The target was a FimD/PapC C-terminal domain-containing protein from Morganellaceae.

Target sequence: MKKGYKLLITLKTPDNKEIPLGAKATMGGDTEYLVSNFNTLYFIADKEKGDIRVTWKQDGNMQQCIIRYDITGTLPTNGIYITKLNCQREI

Starting minibinder sequence: SNEKYLYIFMVLDKDGEYLPLVIYAKSLESAKAKAKEVAEKNGLKFKGYIASDDSPLEGDGVALYTESELN

Predicted structure:
Amino acid sequence: MKKGYKLLITLKTPDNKEIPLGAKATMGGDTEYLVSNFNTLYFIADKEKGDIRVTWKQDGNMQQCIIRYDITGTLPTNGIYITKLNCQREI
Amino acid sequence: SNEKYLYIFMVLDKDGEYLPLVIYAKSLESAKAKAKEVAEKNGLKFKGYIASDDSPLEGDGVALYTESELN
């Protein structure tokens, strides 16, 4: 049984560009999650806060953005933490 | 085994708001069928699959999240 904080994140980008379906999300471990349709990411985190790095290729170039989340002191709904977060681009 | 998994889908309400729908089922196909049934009963449009997880769902095995829970 996996342990962790189940996050369901609706991703917002500052420039209104969509993150491609299948973009890879990780916190630096071997486990990767994929950004789904509807700019939605399901991610199981081992910490109440941290940075999720989202990466994808566009025209042969690696693109990335960072989701900074903090669910400290919040309660999940039916075991899932649902939130809307910016995915901040870095160059 | 008869293990069930958590499946997450997206539905659309009449006001154009996307709502997550979580279903605990034995397979993706049975979860999807249940999600479409739940959407129809609640006047929602089924939009698609998001993700799955092998962790147990708390509660009765179906959770439709409201607009207020998304913010």

Every structure and binding effect described here was predicted by computer, and none was measured.

## Round 1: Positions 47 and 52

The starting design, the first parent, received Lys47 to Ser and Ser52 to Tyr in its third strand. Lys47 had rested against target Phe38, while Ser52 only grazed target Tyr42. Once these mutations were adopted, the binder was predicted to bind more loosely. No reliable pose emerged, so the parent was kept. Serine may have been too short to cover Phe38, or tyrosine too bulky for its site.

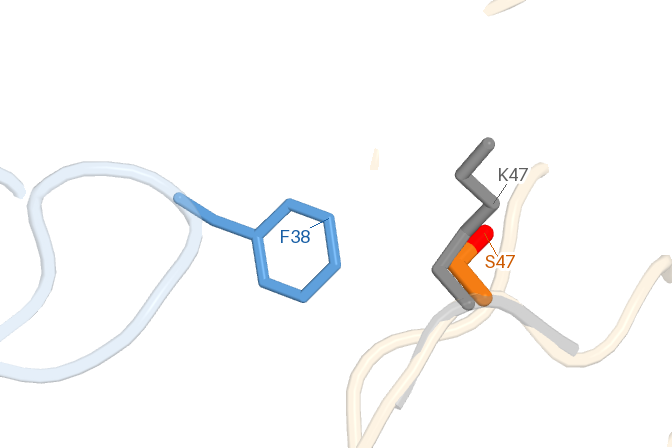
Lys47 to Ser beside target Phe38, with the old side chain in gray, the new one in orange and target residues in blue. Each close-up shows one of several predicted models, with close polar atoms joined by dashes; the text follows the consensus of the predictions, so the two can differ.

## Round 2: Positions 8, 49 and 58

The mutations were Ile8 to Tyr, Tyr49 to Thr and Glu58 to Ser. Ile8, in the first strand, had packed against target Leu8 and Tyr42. Tyr49 had a backbone hydrogen bond to target Ser36, and loop residue Glu58 brushed target Asn78 and Gly79. The variant's predicted affinity decreased sharply. Its placement was uncertain, though a large ring at position 8 could have crowded a site suited to isoleucine.

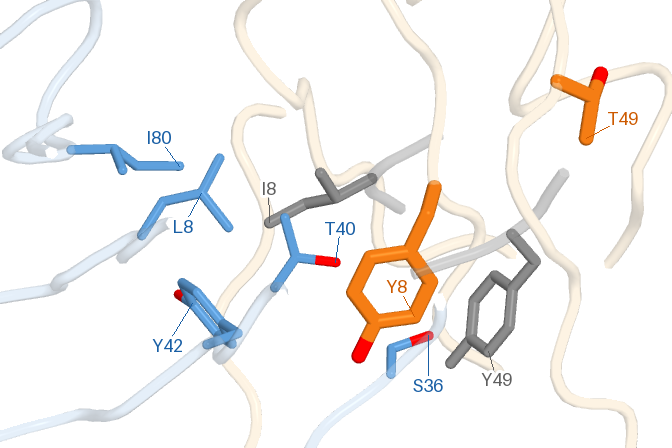
Ile8 to Tyr and Tyr49 to Thr near target Leu8, Ser36 and Tyr42.

## Round 3: Positions 51 and 65

Ala51 to Gln altered a third-strand contact with target Tyr42. Tyr65 to Lys replaced a loop residue that had leaned on target Thr77 and Ile82 and hydrogen-bonded to the Thr77 backbone. Of the two designs, the better predicted binder was the variant, which became the parent.

Gln51 made only glancing contacts, but Lys65 lay along Ile82 and hydrogen-bonded to its backbone. Binder Val62 gained a backbone hydrogen bond to target Asn78, Ala63 moved from Asn78 to Thr77, and Leu70 reached target Thr83. This resettling of the loop may explain the gain.

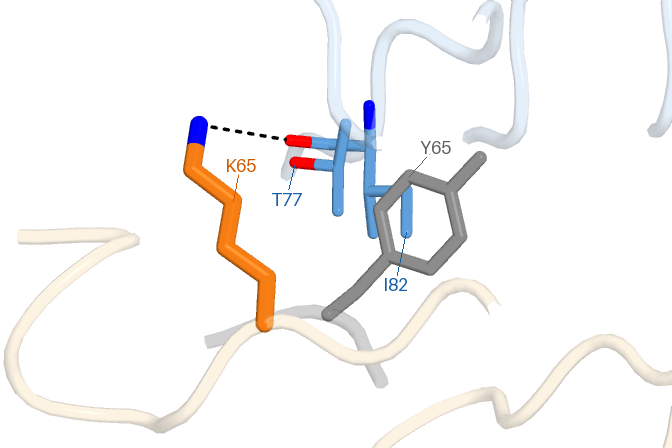
Tyr65 to Lys near target Thr77 and Ile82, with the old binder laid onto the new pose.

## Round 4: Positions 50 and 53

Ile50 to Asn and Asp53 to Trp both fell in the third strand. Ile50 had packed against target Phe38 and Thr40, with a backbone hydrogen bond to target Ser36. Asp53 had both touched and hydrogen-bonded to target Tyr42. Following these mutations, the binder was expected to bind far less tightly, and the parent stayed.

Asn50 hydrogen-bonded to Ser36 and the target Asn37 backbone, and Trp53 lay against target Tyr33 and Tyr42. These contacts apparently could not replace the nonpolar cover on Phe38 and the hydrogen bond to Tyr42.

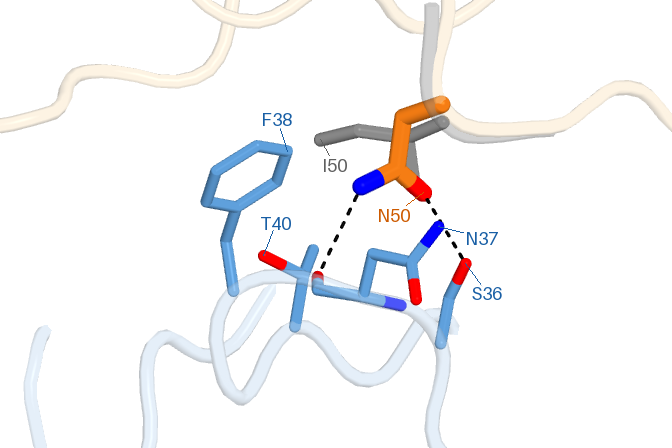
Ile50 to Asn among target Ser36, Asn37, Phe38 and Thr40.

## Round 5: Positions 58 and 65

Next came Glu58 to Tyr and Lys65 to Arg. In the parent, Glu58 lay against target Asn78 and Gly79, sharing a backbone hydrogen bond with Asn78, while Lys65 held target Ile82. If these mutations were made, the prediction indicated, binding would be severely compromised. No convincing complex formed. Arginine preserved the charge, but its broader tip or the new tyrosine ring may have disturbed the loop.

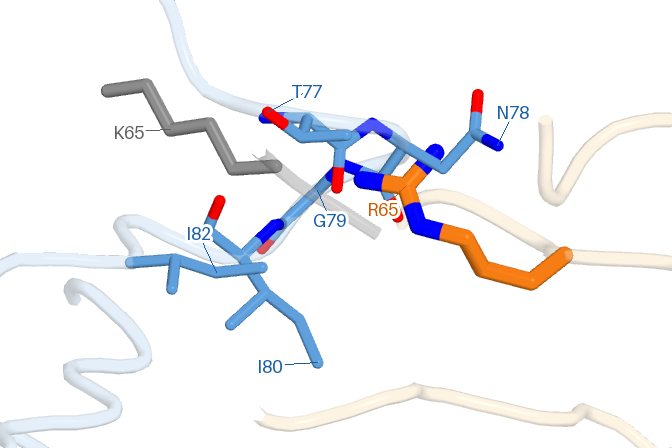
Lys65 to Arg near target Thr77 and Ile82, with the variant laid onto the parent's pose.

## Round 6: Positions 6 and 57

Leu6 to Arg replaced a first-strand contact with target Tyr42, and Leu57 to Arg a loop contact with target Ile80. With both adopted, the binder was predicted to bind much more loosely. The pose was unreliable, but adding positive charge near hydrophobic residues and target Lys6 was plausibly unfavorable.

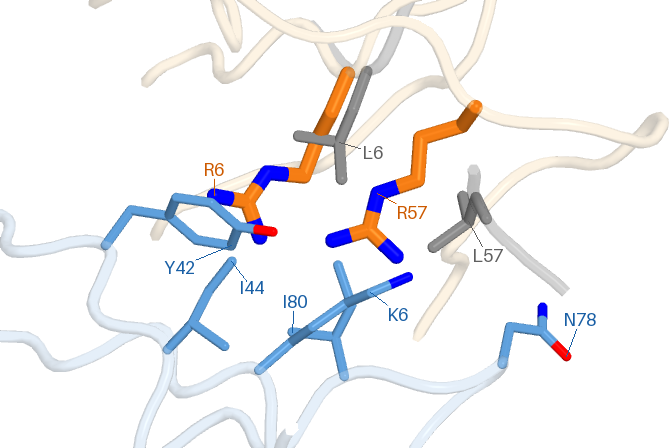
Leu6 to Arg and Leu57 to Arg near target Lys6, Tyr42 and Ile80, with the variant laid onto the parent's pose.

## Round 7: Positions 50, 51 and 56

This round combined Ile50 to Glu, Gln51 to Gly and Pro56 to Asp. Ile50 had covered target Phe38 and Thr40. Gln51 had only skimmed target Leu34, Ser36 and Tyr42, as Pro56 had target Lys6. Computed affinity decreased steeply, and no dependable pose remained. Glutamate may have suited the nonpolar contact poorly, and flexible glycine may have loosened the strand.

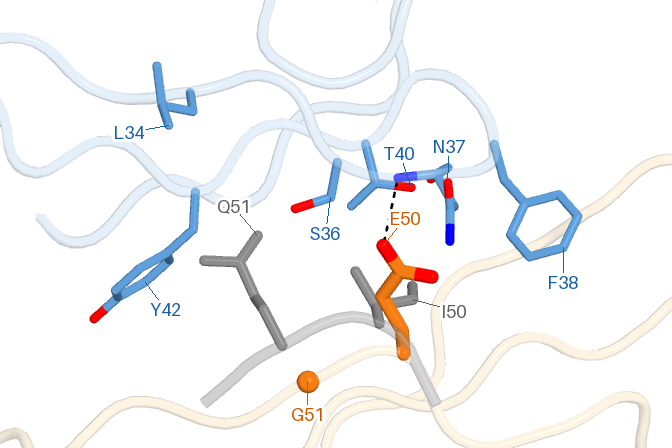
Ile50 to Glu and Gln51 to Gly near target Ser36, Phe38, Thr40 and Tyr42.

## Round 8: Positions 23 and 58

Ile23 to Val shortened a second-strand residue with no lasting target contact. Glu58 to Asp shortened the loop residue lying on target Asn78 and Gly79. Between parent and variant, the stronger predicted binder was the variant, and it was carried forward.

Val23 still made no steady contact, whereas Asp58 formed a salt bridge with target Lys6. Binder Gln51 also gained a hydrogen bond to target Ser36, and Lys65 reached target Thr77. The charge pairing was a plausible contributor, though an internal effect of Val23 could not be excluded.

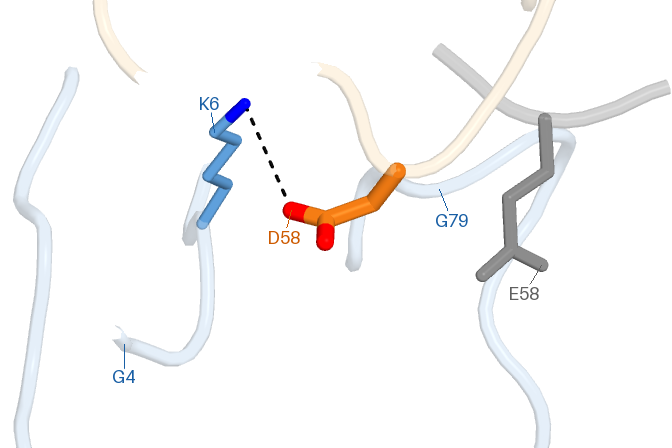
Glu58 to Asp near target Gly4, Lys6 and Gly79, with the old binder laid onto the new pose.

## Round 9: Positions 10 and 58

Met10 to Phe changed a first-strand residue resting on target Phe38, and Asp58 to Ala changed the partner of target Lys6. Following these mutations, the binder was expected to bind less tightly, so the parent remained.

Phe10 still met Phe38, but Ala58 had no steady contact. Binder Glu17 also lost its salt bridge to target Lys84, and Pro56 lost its hold on target Met1 and Lys6. The missing charge pairs may have outweighed anything the ring offered.

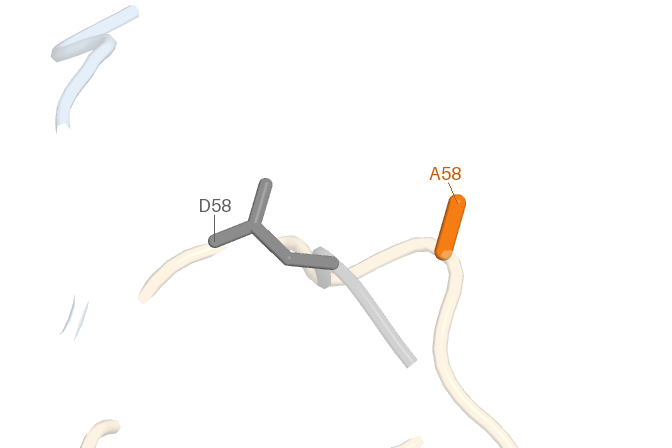
Asp58 to Ala, with the old binder laid onto the new pose and no target residue close enough to draw.

## Round 10: Positions 10, 57 and 64

The mutations were Met10 to Ala, Leu57 to Glu and Leu64 to Tyr. Met10 had packed against target Phe38. In the loop, Leu57 now only brushed target Lys6, and Leu64 grazed target Thr77 and Ile82. If all three were made, binding would probably be improved, according to the prediction. This variant became the parent.

Glu57 formed a salt bridge with Lys6, while Tyr64 stayed peripheral. Ala10 still touched Phe38, and binder Ile50 regained contact with that ring. The new charge pair and closer fit may have offset the loss of several contacts, including the hydrogen bond from binder Gln51 to target Ser36.

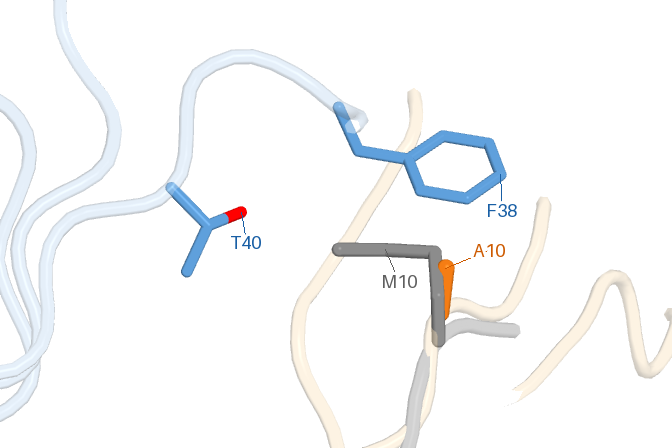
Met10 to Ala beside target Phe38 and Thr40.

## Round 11: Positions 20, 24 and 62

Pro20 to Ala and Tyr24 to Asn in the second strand accompanied Val62 to Phe in the loop. Pro20 had rested on target Leu8. Tyr24 had covered target Ile80 and hydrogen-bonded to the backbone of target Asn78, a residue also bonded by the Val62 backbone. Once these were adopted, the modelled binder held the target far more loosely.

Ala20 kept its contact and Asn24 hydrogen-bonded to Asn78, but the packing on Ile80 disappeared and Phe62 lost the backbone bond. A weaker grip on this target loop was the likely cost.

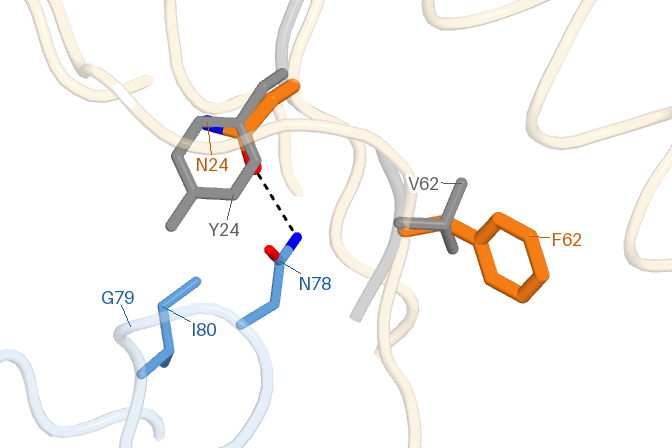
Tyr24 to Asn and Val62 to Phe near target Asn78, Gly79 and Ile80.

## Round 12: Positions 50 and 67

Ile50 to His altered the contact with target Phe38 and Thr40, and Glu67 to Ile replaced a loop residue salt-bridged to target Lys84. The variant's predicted affinity decreased greatly. It found no trustworthy pose, perhaps because it gave up both an aliphatic contact and a charge pair.

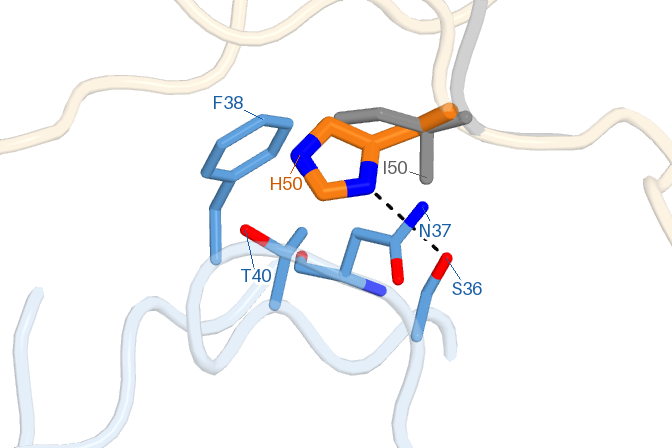
Ile50 to His among target Ser36, Asn37, Phe38 and Thr40.

## Round 13: Positions 53, 57 and 63

This variant carried Asp53 to Val, Glu57 to His and Ala63 to Tyr. The original residues had, respectively, hydrogen-bonded to target Tyr42, paired with target Lys6 and packed against target Thr77. Of the two designs, the better predicted binder was the parent, by a wide margin.

Tyr63 spread across target Thr77, Asn78 and Ile82, but Val53 could not hydrogen-bond to Tyr42 and His57 lost the salt bridge. Binder Leu6 and Ile8 also left Tyr42, and Val22 left target Ile80. Extra loop contact seemingly could not compensate for a loosened center.

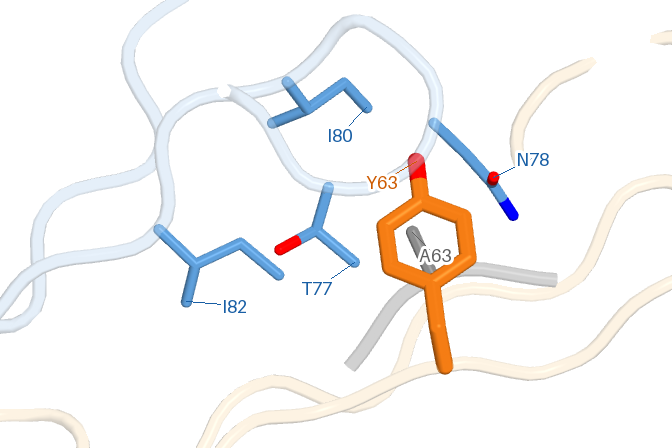
Ala63 to Tyr near target Thr77, Asn78, Ile80 and Ile82.

## Round 14: Positions 53 and 63

The same contacts with target Tyr42 and Thr77 were changed by Asp53 to Pro and Ala63 to Lys. Following these mutations, the binder was expected to bind much less tightly.

The pose shifted, leaving Lys63 faintly touching target Glu32. Pro53 met Tyr42 without a hydrogen bond, and binder Ile8, Tyr24 and Asp60 lost contacts with target Tyr42, Ile80 and Asn78, respectively. Proline may have distorted the strand, or lysine may have overfilled alanine's place.

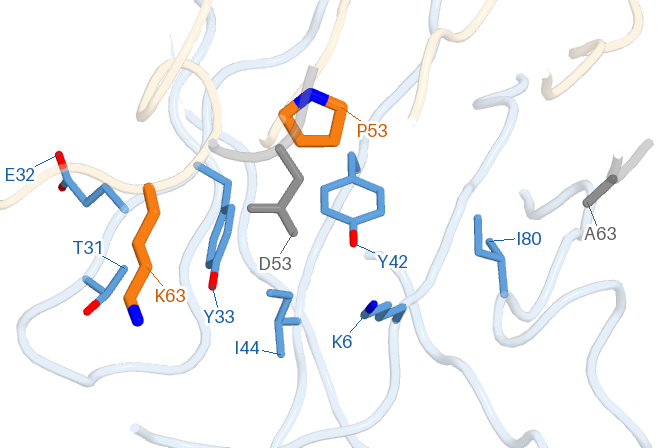
Asp53 to Pro and Ala63 to Lys, with target Lys6, Glu32, Tyr42 and Ile80.

## Round 15: Positions 20, 49 and 70

The mutations were Pro20 to Trp, Tyr49 to Phe and Leu70 to Met. Pro20 had sat on target Leu8, Tyr49 had grazed target Asn37, and Leu70 had lain across target Ile82, Thr83 and Lys84. If these were made, predicted binding would be badly compromised.

Trp20 reached target Leu8, Thr10, Phe38 and Thr40 and hydrogen-bonded to Thr10, while Phe49 stayed marginal. However, Met70 lost Thr83, and binder Tyr24 left target Ile80. The large indole may have displaced its neighbors despite its own added contacts.

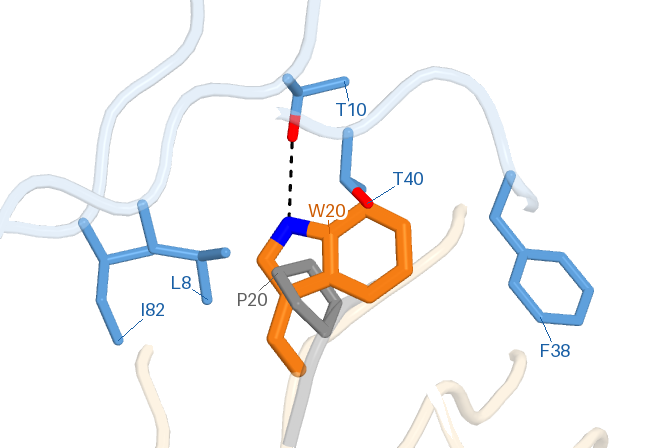
Pro20 to Trp among target Leu8, Thr10, Phe38, Thr40 and Ile82.

## Round 16: Positions 8 and 62

Ile8 to Leu changed the residue against target Leu8 and Tyr42, and Val62 to Ile the one whose backbone bonded to target Asn78. With these conservative mutations adopted, the binder was predicted to bind more loosely. Both positions kept their contacts, which therefore did not explain the decline.

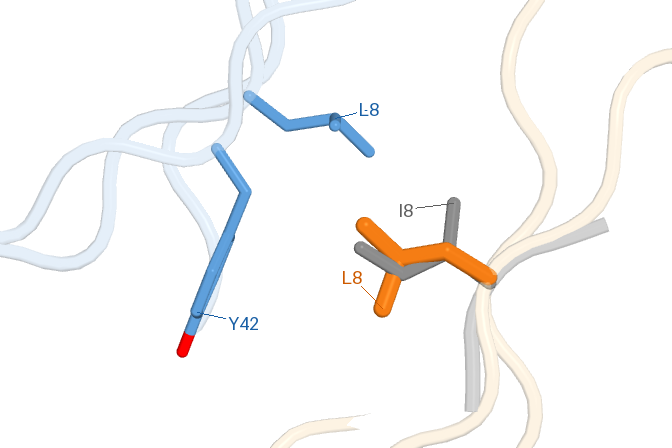
Binder Ile8 to Leu against target Leu8 and Tyr42.

## Round 17: Positions 10, 53 and 64

This round combined Ala10 to Pro, Asp53 to Glu and Tyr64 to Ile. Ala10 had touched target Phe38, Asp53 had hydrogen-bonded to target Tyr42, and Tyr64 had skimmed target Thr77 and Ile82. Computed affinity decreased sharply.

Pro10 and Ile64 kept the earlier contacts, but Glu53 lay against Tyr42 without the hydrogen bond. Aspartate's length may have mattered as well as its charge, although proline could also have disrupted the first strand.

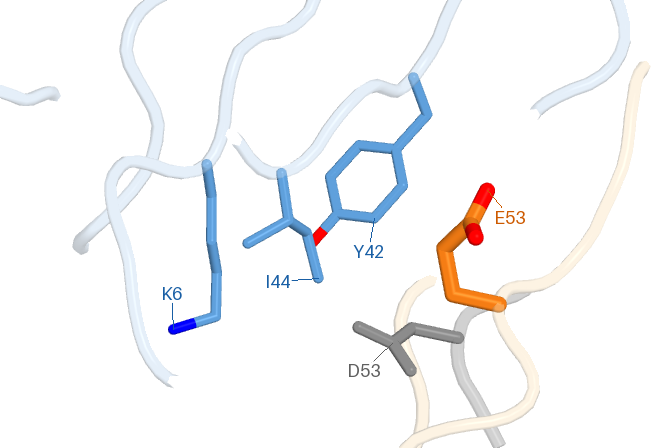
Asp53 to Glu near target Lys6, Tyr42 and Ile44.

## Round 18: Positions 22 and 53

Val22 to Phe enlarged a second-strand residue on target Ile80, and Asp53 to Met replaced the hydrogen-bond partner of target Tyr42. Between parent and variant, the predictions strongly favored the parent. The variant could not be placed with confidence. Crowding at Ile80 and removal of the carboxylate were both possible causes.

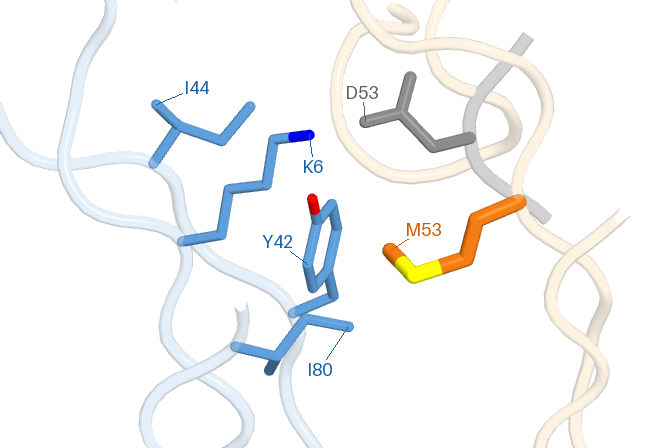
Asp53 to Met near target Lys6, Tyr42, Ile44 and Ile80.

## Round 19: Positions 6, 49 and 67

The mutations were Leu6 to Ser, Tyr49 to His and Glu67 to Tyr. Leu6 had spanned target Tyr42 and Ile80, Tyr49 had brushed target Asn37, and Glu67 had paired with target Lys84. Following these changes, the binder was expected to bind far less tightly.

Ser6 scarcely reached Tyr42, His49 had no steady contact, and Tyr67 only grazed Lys84. Losing hydrophobic packing and a salt bridge together probably accounted for the drop.

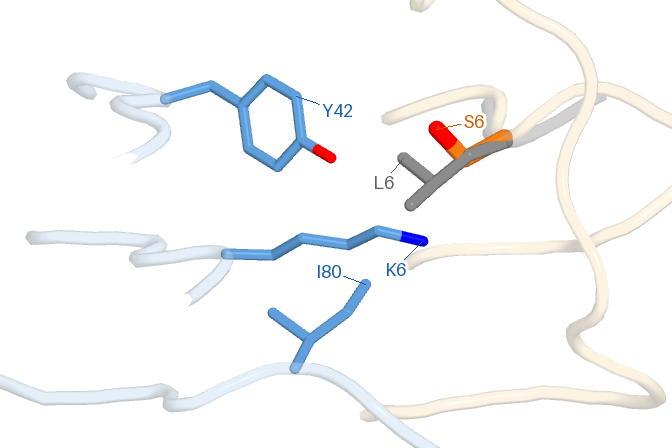
Leu6 to Ser near target Lys6, Tyr42 and Ile80.

## The resulting design

The best design was the round 10 variant, with a confidently modelled interface and far stronger predicted binding than the start. It carried Met10 to Ala, Ile23 to Val, Ala51 to Gln, Leu57 to Glu, Glu58 to Asp, Leu64 to Tyr and Tyr65 to Lys.

Its sequence: SNEKYLYIFAVLDKDGEYLPLVVYAKSLESAKAKAKEVAEKNGLKFKGYIQSDDSPEDGDGVAYKTESELN

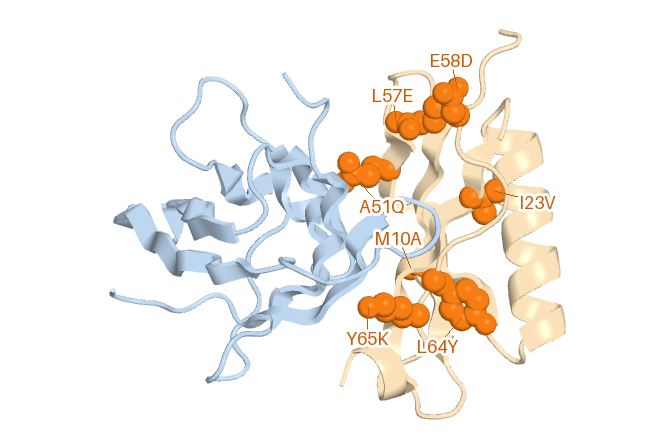
The final complex, with the target in pale blue, the binder in pale orange and side chains that differ from the start as orange spheres.

## What the predictions favored

Because mutations always came in groups, preferences at single positions remained inferences. The predictions favored modestly sized nonpolar side chains over the target's strands: binder Leu6, Ile8, Pro20 and Val22 against target Leu8, Tyr42 and Ile80. Target Phe38 was enclosed by binder Ala10, Tyr18, Lys47 and Ile50.

Around this center, they favored precisely placed polar groups. Binder Asp53 hydrogen-bonded to target Tyr42, and acidic Glu57 and Glu67 paired with target Lys6 and Lys84. Binder Tyr24 covered target Ile80 and, with the Asp60 and Val62 backbones, held target Asn78. Small Ala63 fitted against target Thr77, while Lys65 and Leu70 secured target Ile82.

The predictions disfavored variants with polar replacements for Leu6 or Ile50, large rings at positions 8, 20 or 22, bulk at 63, or any tested substitute for Asp53. They also disfavored removing the acids facing the target's lysines, and added contacts did not rescue variants that gave up these established ones.